Researcher: The target is an anti-sigma factor antagonist from Endozoicomonas: MALSINLEDHYNYTLVEIEGKVDAMSAKMLDRALESATFDGNRHLVLDCSHLSSISSEGLRVLMNARTQLARFHSLTLCNVSSAVASLFKLCGITRYIPLVKGVDEAEALLYAHDAALGKI

The starting design is an 89-residue minibinder: MDYEEYDLKFPGALYAEMNEDGKAVITLNLDELPDVEEKKKAIEVLRESILKQFPDFEEELDEQLEEEVKKAKENGYSGSINIILPEEN

A model of the two together, with the target as the first chain:
Amino acid sequence: MALSINLEDHYNYTLVEIEGKVDAMSAKMLDRALESATFDGNRHLVLDCSHLSSISSEGLRVLMNARTQLARFHSLTLCNVSSAVASLFKLCGITRYIPLVKGVDEAEALLYAHDAALGKI
Amino acid sequence: MDYEEYDLKFPGALYAEMNEDGKAVITLNLDELPDVEEKKKAIEVLRESILKQFPDFEEELDEQLEEEVKKAKENGYSGSINIILPEEN
Repeated sequence: MALSINLEDHYNYTLVEIEGKVDAMSAKMLDRALESATFDGNRHLVLDCSHLSSISSEGLRVLMNARTQLARFHSLTLCNVSSAVASLFKLCGITRYIPLVKGVDEAEALLYAHDAALGKI
Repeated sequence: MDYEEYDLKFPGALYAEMNEDGKAVITLNLDELPDVEEKKKAIEVLRESILKQFPDFEEELDEQLEEEVKKAKENGYSGSINIILPEEN
């Protein structure tokens, strides 16, 4: 009830819609959802945080693990983050590894730039 | 090696949320830390991290921390340290 996660397949990425709180207990739900989203293949992940009200540093660690699982060929990007969440990312020093962008359109632009830089498109 | 990627020193102890007034709040949950020595270190790391991001915030940050740490000391370093951040720029 405190955390709800929805996965939606798009062309060349999975949209992960997150609602509620990611705390030390619910971070396991996020971890499993991201593992599921990356299981079938090499796809980019875009996390829509429009309804993410709170996140802990343990939740951030789960995001970093997911980014590592994607390796250099696919990206993880967050969009629609609150200023509080953005500040925590900056305090923990992870913003250069997980981009925070305004919305889904900007996240799509980043993943296409990522693929173009690697010669995939 | 991505040294900055793992600059998470207190997993599960830091939280971020917007409060009801629409201000960004960082919370350090002291109850997630094992002893007073680690709690004091976490408070100092939090202060330094916030100042790195908001260098002009030192006076207000220290005022908030003084109040929050005083409350924490009175309760045996239990509970949380709550810092209201300035507007982002």

Where do they meet?

Modeller: All structures and outcomes here are computed, not measured, with each effect coming from a comparison of predicted interfaces. The binder's first strand pairs with target I55 and S57 through the backbones of A16 and L14. Those two residues and binder I26 also pack against target L88. The binder's first helix lies by target L60, R61 and C92, and its second by S87, K90 and L91.

Researcher: What does E5Y/F10T/P11H/A24W do?

Modeller: Predicted binding is greatly reduced, and the variant cannot be placed reliably. Binder A24, on the second strand, sits against target A84, where tryptophan may be too bulky, but the three helix mutations could also be responsible.

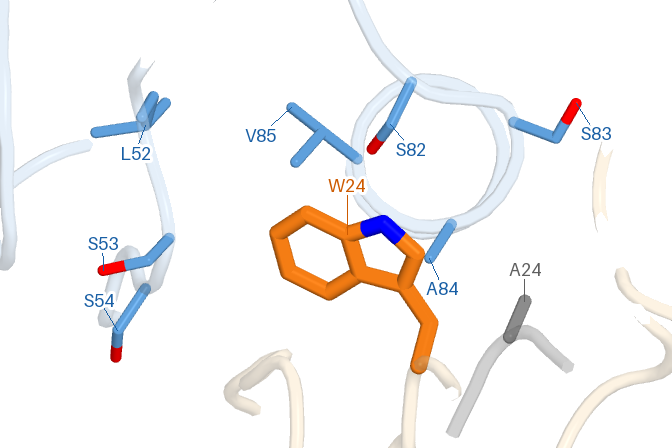
A24W near target S82, S83 and A84, with the old side chain gray, the new one orange and target residues blue. Here and below, any dashes link polar atoms that lie close in one sampled model; the discussion ignores those that don't recur across predictions.

Researcher: And E4D/L8M/P11F, in the first helix?

Modeller: It is predicted to bind far more weakly. Binder L8 packs against target L60, R61 and C92, whereas M8 keeps only R61 and F11 takes over C92. The binder shifts, and its A16 loses a backbone hydrogen bond to target S54, suggesting that repacking the helix disturbs the strand.

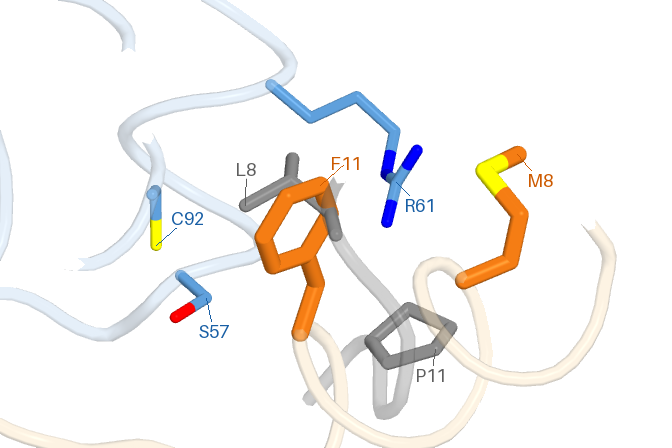
L8M and P11F by target S57, R61 and C92, with the old binder laid onto the new pose.

Researcher: How does D2P/A13L/L85V fare?

Modeller: Predicted binding is essentially unchanged, so the starting design remains the current lead. Binder D7 and the L13 backbone gain hydrogen bonds to target S57, while binder L8 leaves target L60. The gains and losses may cancel.

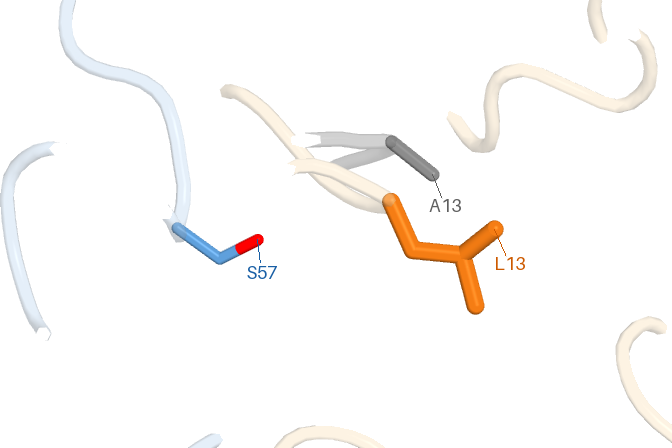
A13L beside target S57.

Researcher: What about D7M/P11Y/M18L/A24Q?

Modeller: The calculation strongly disfavors it. Binder Q24 adds a hydrogen bond to target S87, but L18 retains only target A84, where methionine also covered S82 and S83. Binder L8 and E17 lose packing too, which may together outweigh the new bond.

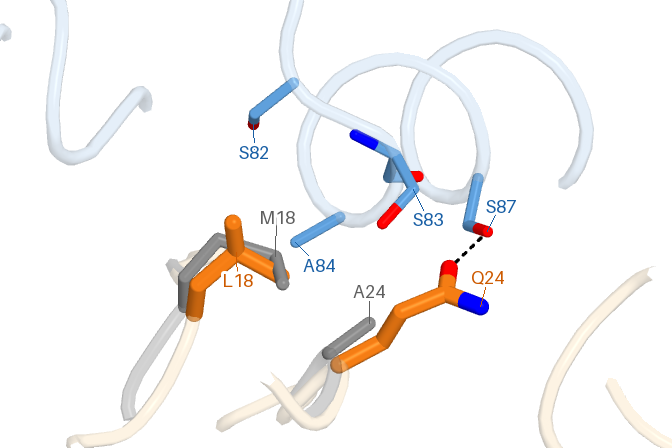
M18L and A24Q with target S82, S83, A84 and S87.

Researcher: What happens with E4P/Y15P/M18I?

Modeller: It is predicted to bind much more weakly, with no dependable binding geometry. Binder Y15 lies in the paired strand against target D23 and S56. Proline lacks a backbone NH and could distort that strand, or the helix at position 4, though neither effect is isolated.

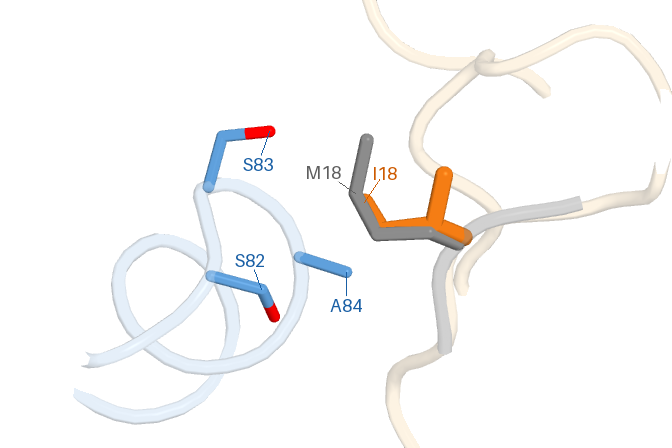
M18I near target S82, S83 and A84, with the variant laid onto the earlier design's pose.

Researcher: And D7E/A16E/S49A?

Modeller: Predicted binding falls sharply, and the complex becomes uncertain. Binder A16 fits its methyl group against target A84 and L88. Burying a larger, charged glutamate there is a plausible cause.

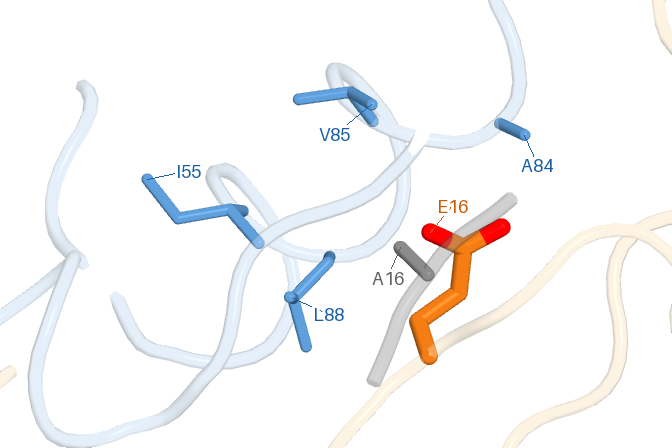
A16E among target I55, A84, V85 and L88.

Researcher: How about Y6S/M18S/I26Y/Q53W?

Modeller: This is heavily disfavored by the calculation, which finds no convincing arrangement. It replaces the binder's M18 against target S82 to A84, its I26 against target L88 and L91, and its Q53, which hydrogen-bonds to target S87. Any of these could matter.

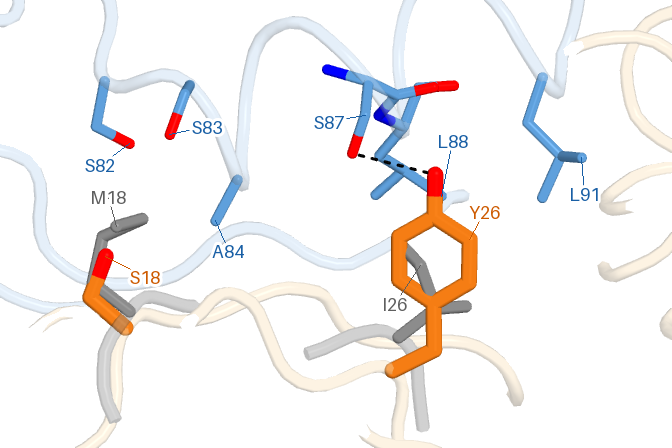
I26Y and M18S near target S82, A84, L88 and L91.

Researcher: What comes of K9L/F10Y/A13S/S49K?

Modeller: It is predicted to bind more tightly and becomes the current lead. In the second helix, binder S49 hardly reaches target L91, while the longer lysine packs against it and hydrogen-bonds to its backbone. Binder Q53 also gains L91, and binder D7 forms a backbone hydrogen bond with target C92. Meanwhile, binder position 10 loses its bond to target S57, S13 only grazes that serine, and L9 makes no lasting contact. K49 is thus the likeliest contributor, though all four mutations carry forward.

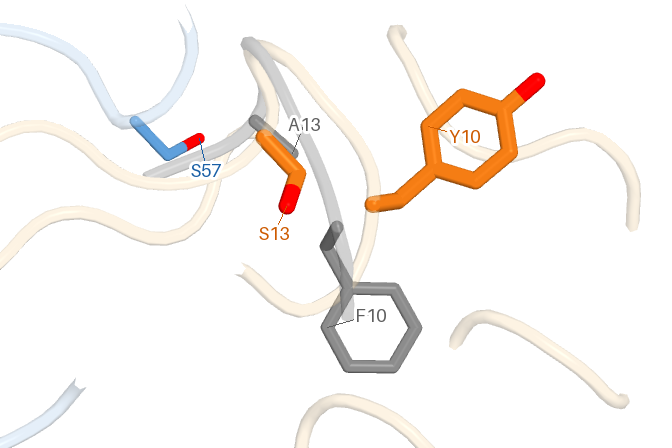
F10Y and A13S beside target S57.

Researcher: What does S13H/L14H/E17L/I50L do to that design?

Modeller: Predicted binding is much reduced, with no trustworthy placement. Binder L14 and I50 cover target L88 and L91, respectively. A polar histidine at 14 may suit this leucine surface poorly, and even the altered branching at 50 could contribute.

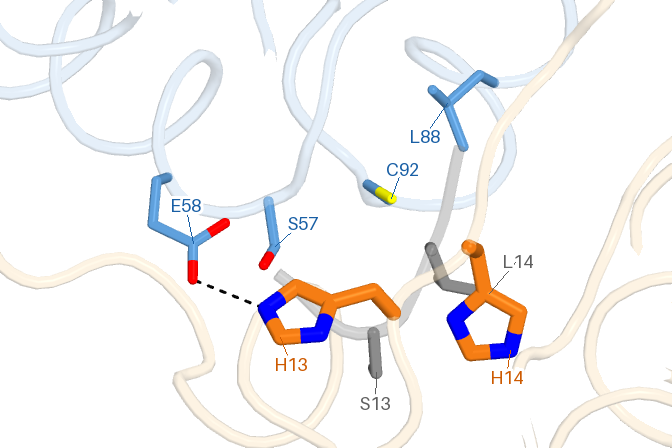
L14H and S13H with target S57, E58, L88 and C92.

Researcher: And Y3L/E4D/Y15F?

Modeller: This variant is predicted to bind more weakly. Without the hydroxyl, binder F15 keeps target S56 but trades D23 for S54 and I55. Binder position 3 also loses a faint touch on target Y97. These contacts do not clearly explain the decline.

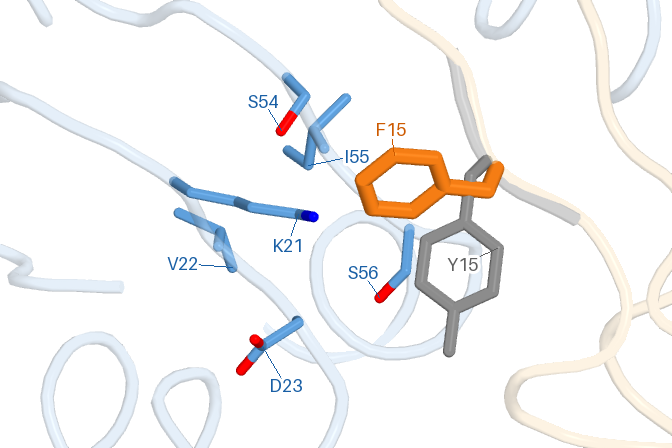
Y15F near target D23, S54, I55 and S56.

Researcher: And Y3K/P11T/Y15E?

Modeller: Predicted binding is greatly improved, making this the current lead. Binder E15 gives up target D23, keeps S56 and hydrogen-bonds to S54, whose hydroxyl is a natural partner for a carboxylate. Binder K3 and T11 make no stable contacts, yet the first helix engages differently. Binder Y6 and D7 lose contacts, while M1 bonds to target Y97 and E5 packs against target C92 and G93. Either the strand or the helix could account for the gain.

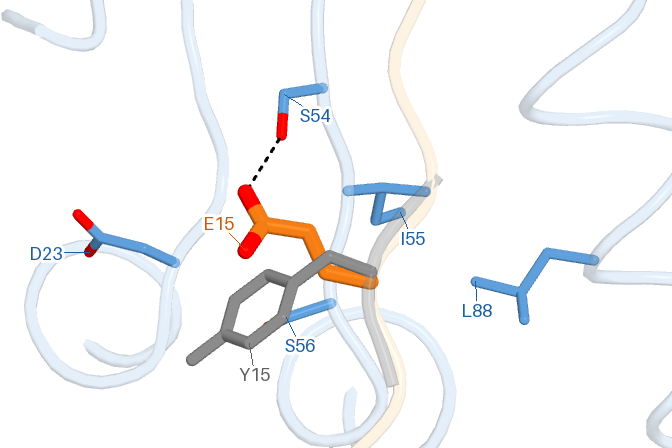
Y15E near target D23, S54 and S56.

Researcher: Where does L9E/E15M/M18I leave things?

Modeller: It is predicted to bind far more weakly. In the current lead, binder L9 nestles among target L60, R61, C92 and I94, whereas glutamate merely brushes R61, probably because the patch is largely nonpolar. Binder M15 loses the hydrogen bond to target S54, while I18 keeps methionine's partners.

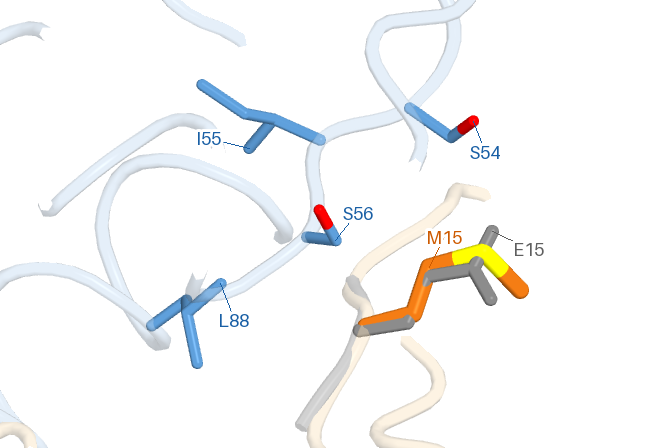
E15M beside target S54, I55 and S56.

Researcher: What about E5Y/L8M/E17H?

Modeller: The calculation disfavors it by a wide margin. Binder E5 forms a salt bridge with target R96, which neutral tyrosine abandons for target M64. Binder M1 also loses target Y97, while M8 settles against target C92 and H17 stays on target S54. The salt bridge may help position the helix.

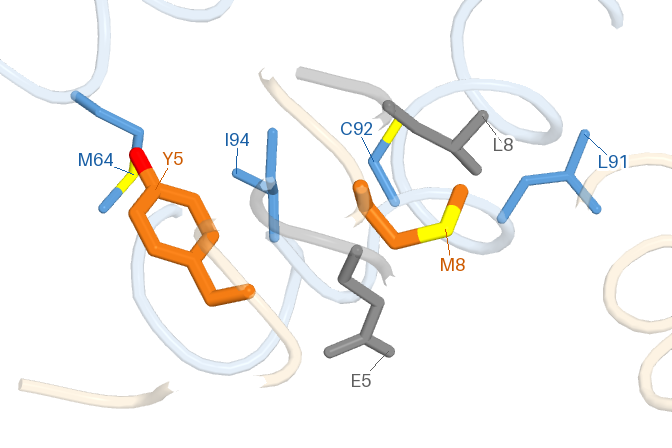
E5Y and L8M by target M64, L91, C92 and I94, with the old binder laid onto the new pose.

Researcher: How does L9M/Y10R/A24S/K70E compare?

Modeller: Predicted binding is reduced. Binder M9 stays in the nonpolar patch, but positions 9 and 10 both let go of target R61, which might repel the new arginine. Hydrogen bonds from binder S24 to target S83 and A84 apparently do not compensate. Binder position 70 makes no consistent contact either way.

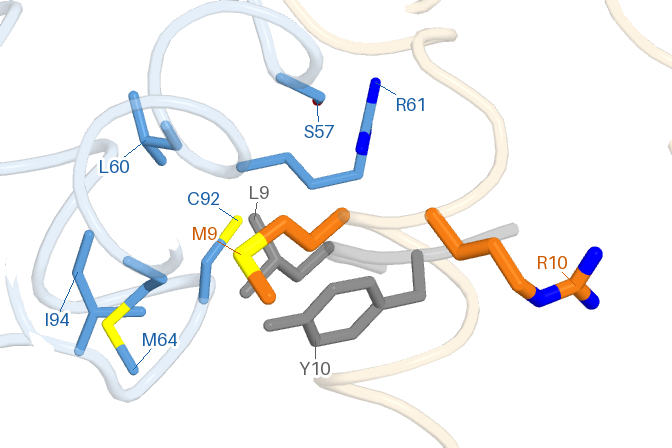
L9M and Y10R with target L60, R61, M64, C92 and I94.

Researcher: What is the effect of E5L/M18S/I26V?

Modeller: Predicted binding drops steeply. Binder L5 cannot form the salt bridge to target R96. The shorter S18 gives up packing on target S82 and A84, and V26 on target L88 and L91. Binder E15 also loses its bond to target S54, so the damage seems widely spread.

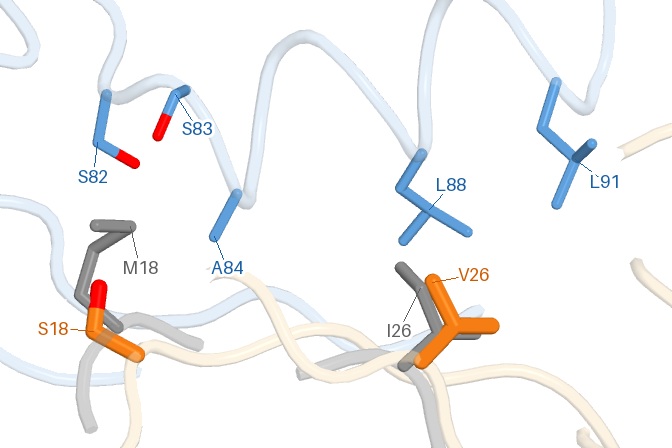
M18S and I26V facing target S82, A84, L88 and L91.

Researcher: And A16L/E17L/V25Y?

Modeller: It is predicted to bind much more weakly, and no reliable complex emerges. Both leucine and glutamate at binder position 16 accompany large losses, suggesting little room beside target A84 and L88, although neither mutation appears alone.

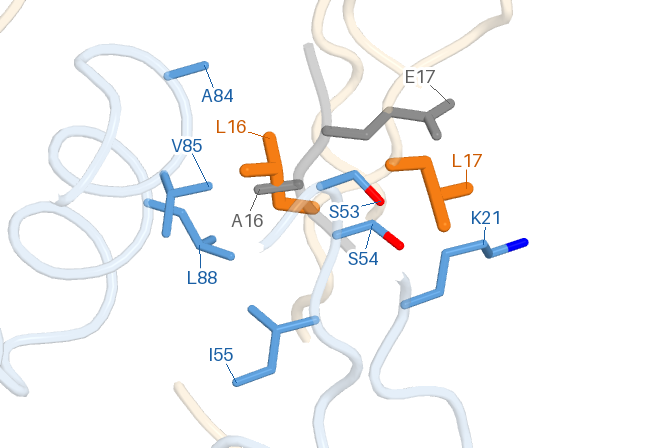
A16L and E17L near target S54, I55, A84 and L88.

Researcher: Which design comes out best overall?

Modeller: The one combining K9L/F10Y/A13S/S49K with Y3K/P11T/Y15E. It has a confidently modelled interface and is predicted to bind far more tightly than the start: MDKEEYDLLYTGSLEAEMNEDGKAVITLNLDELPDVEEKKKAIEVLREKILKQFPDFEEELDEQLEEEVKKAKENGYSGSINIILPEEN

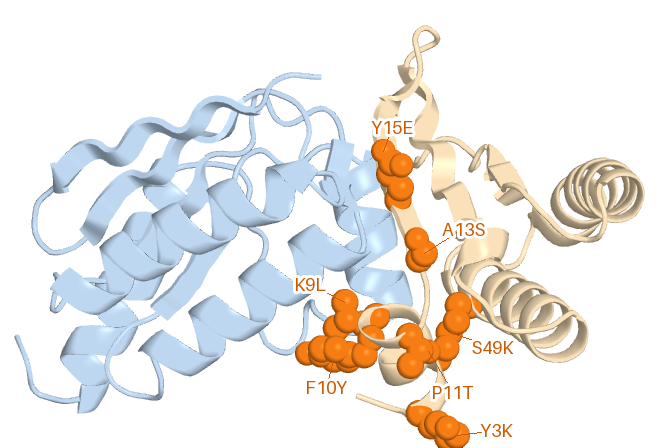
The final complex, with the target pale blue, the binder pale orange and side chains that differ from the start as orange spheres.

Researcher: What does this target want from a binder?

Modeller: The predictions favor a strand paired with target I55 and S57, carrying leucine at 14, a hydrogen-bond acceptor such as glutamate at 15 for target S54, and a small alanine at 16. Around it, they favor nonpolar M18, I26 and I50 over target A84, L88 and L91, a small residue at 24, and Q53 bonding to target S87. At the binder's N-terminal end, they favor M1 on target Y97, an acidic residue at 5 for target R96, leucine at 9 against target L60, C92 and I94, and tyrosine at 10 against target R61.

Because the mutations come in groups, each preference is an inference. The calculations argue against proline in the paired strand, bulk at 16 or 24, shorter side chains at 18 and 26, an acidic residue at 9, and losing the negative charge at 5.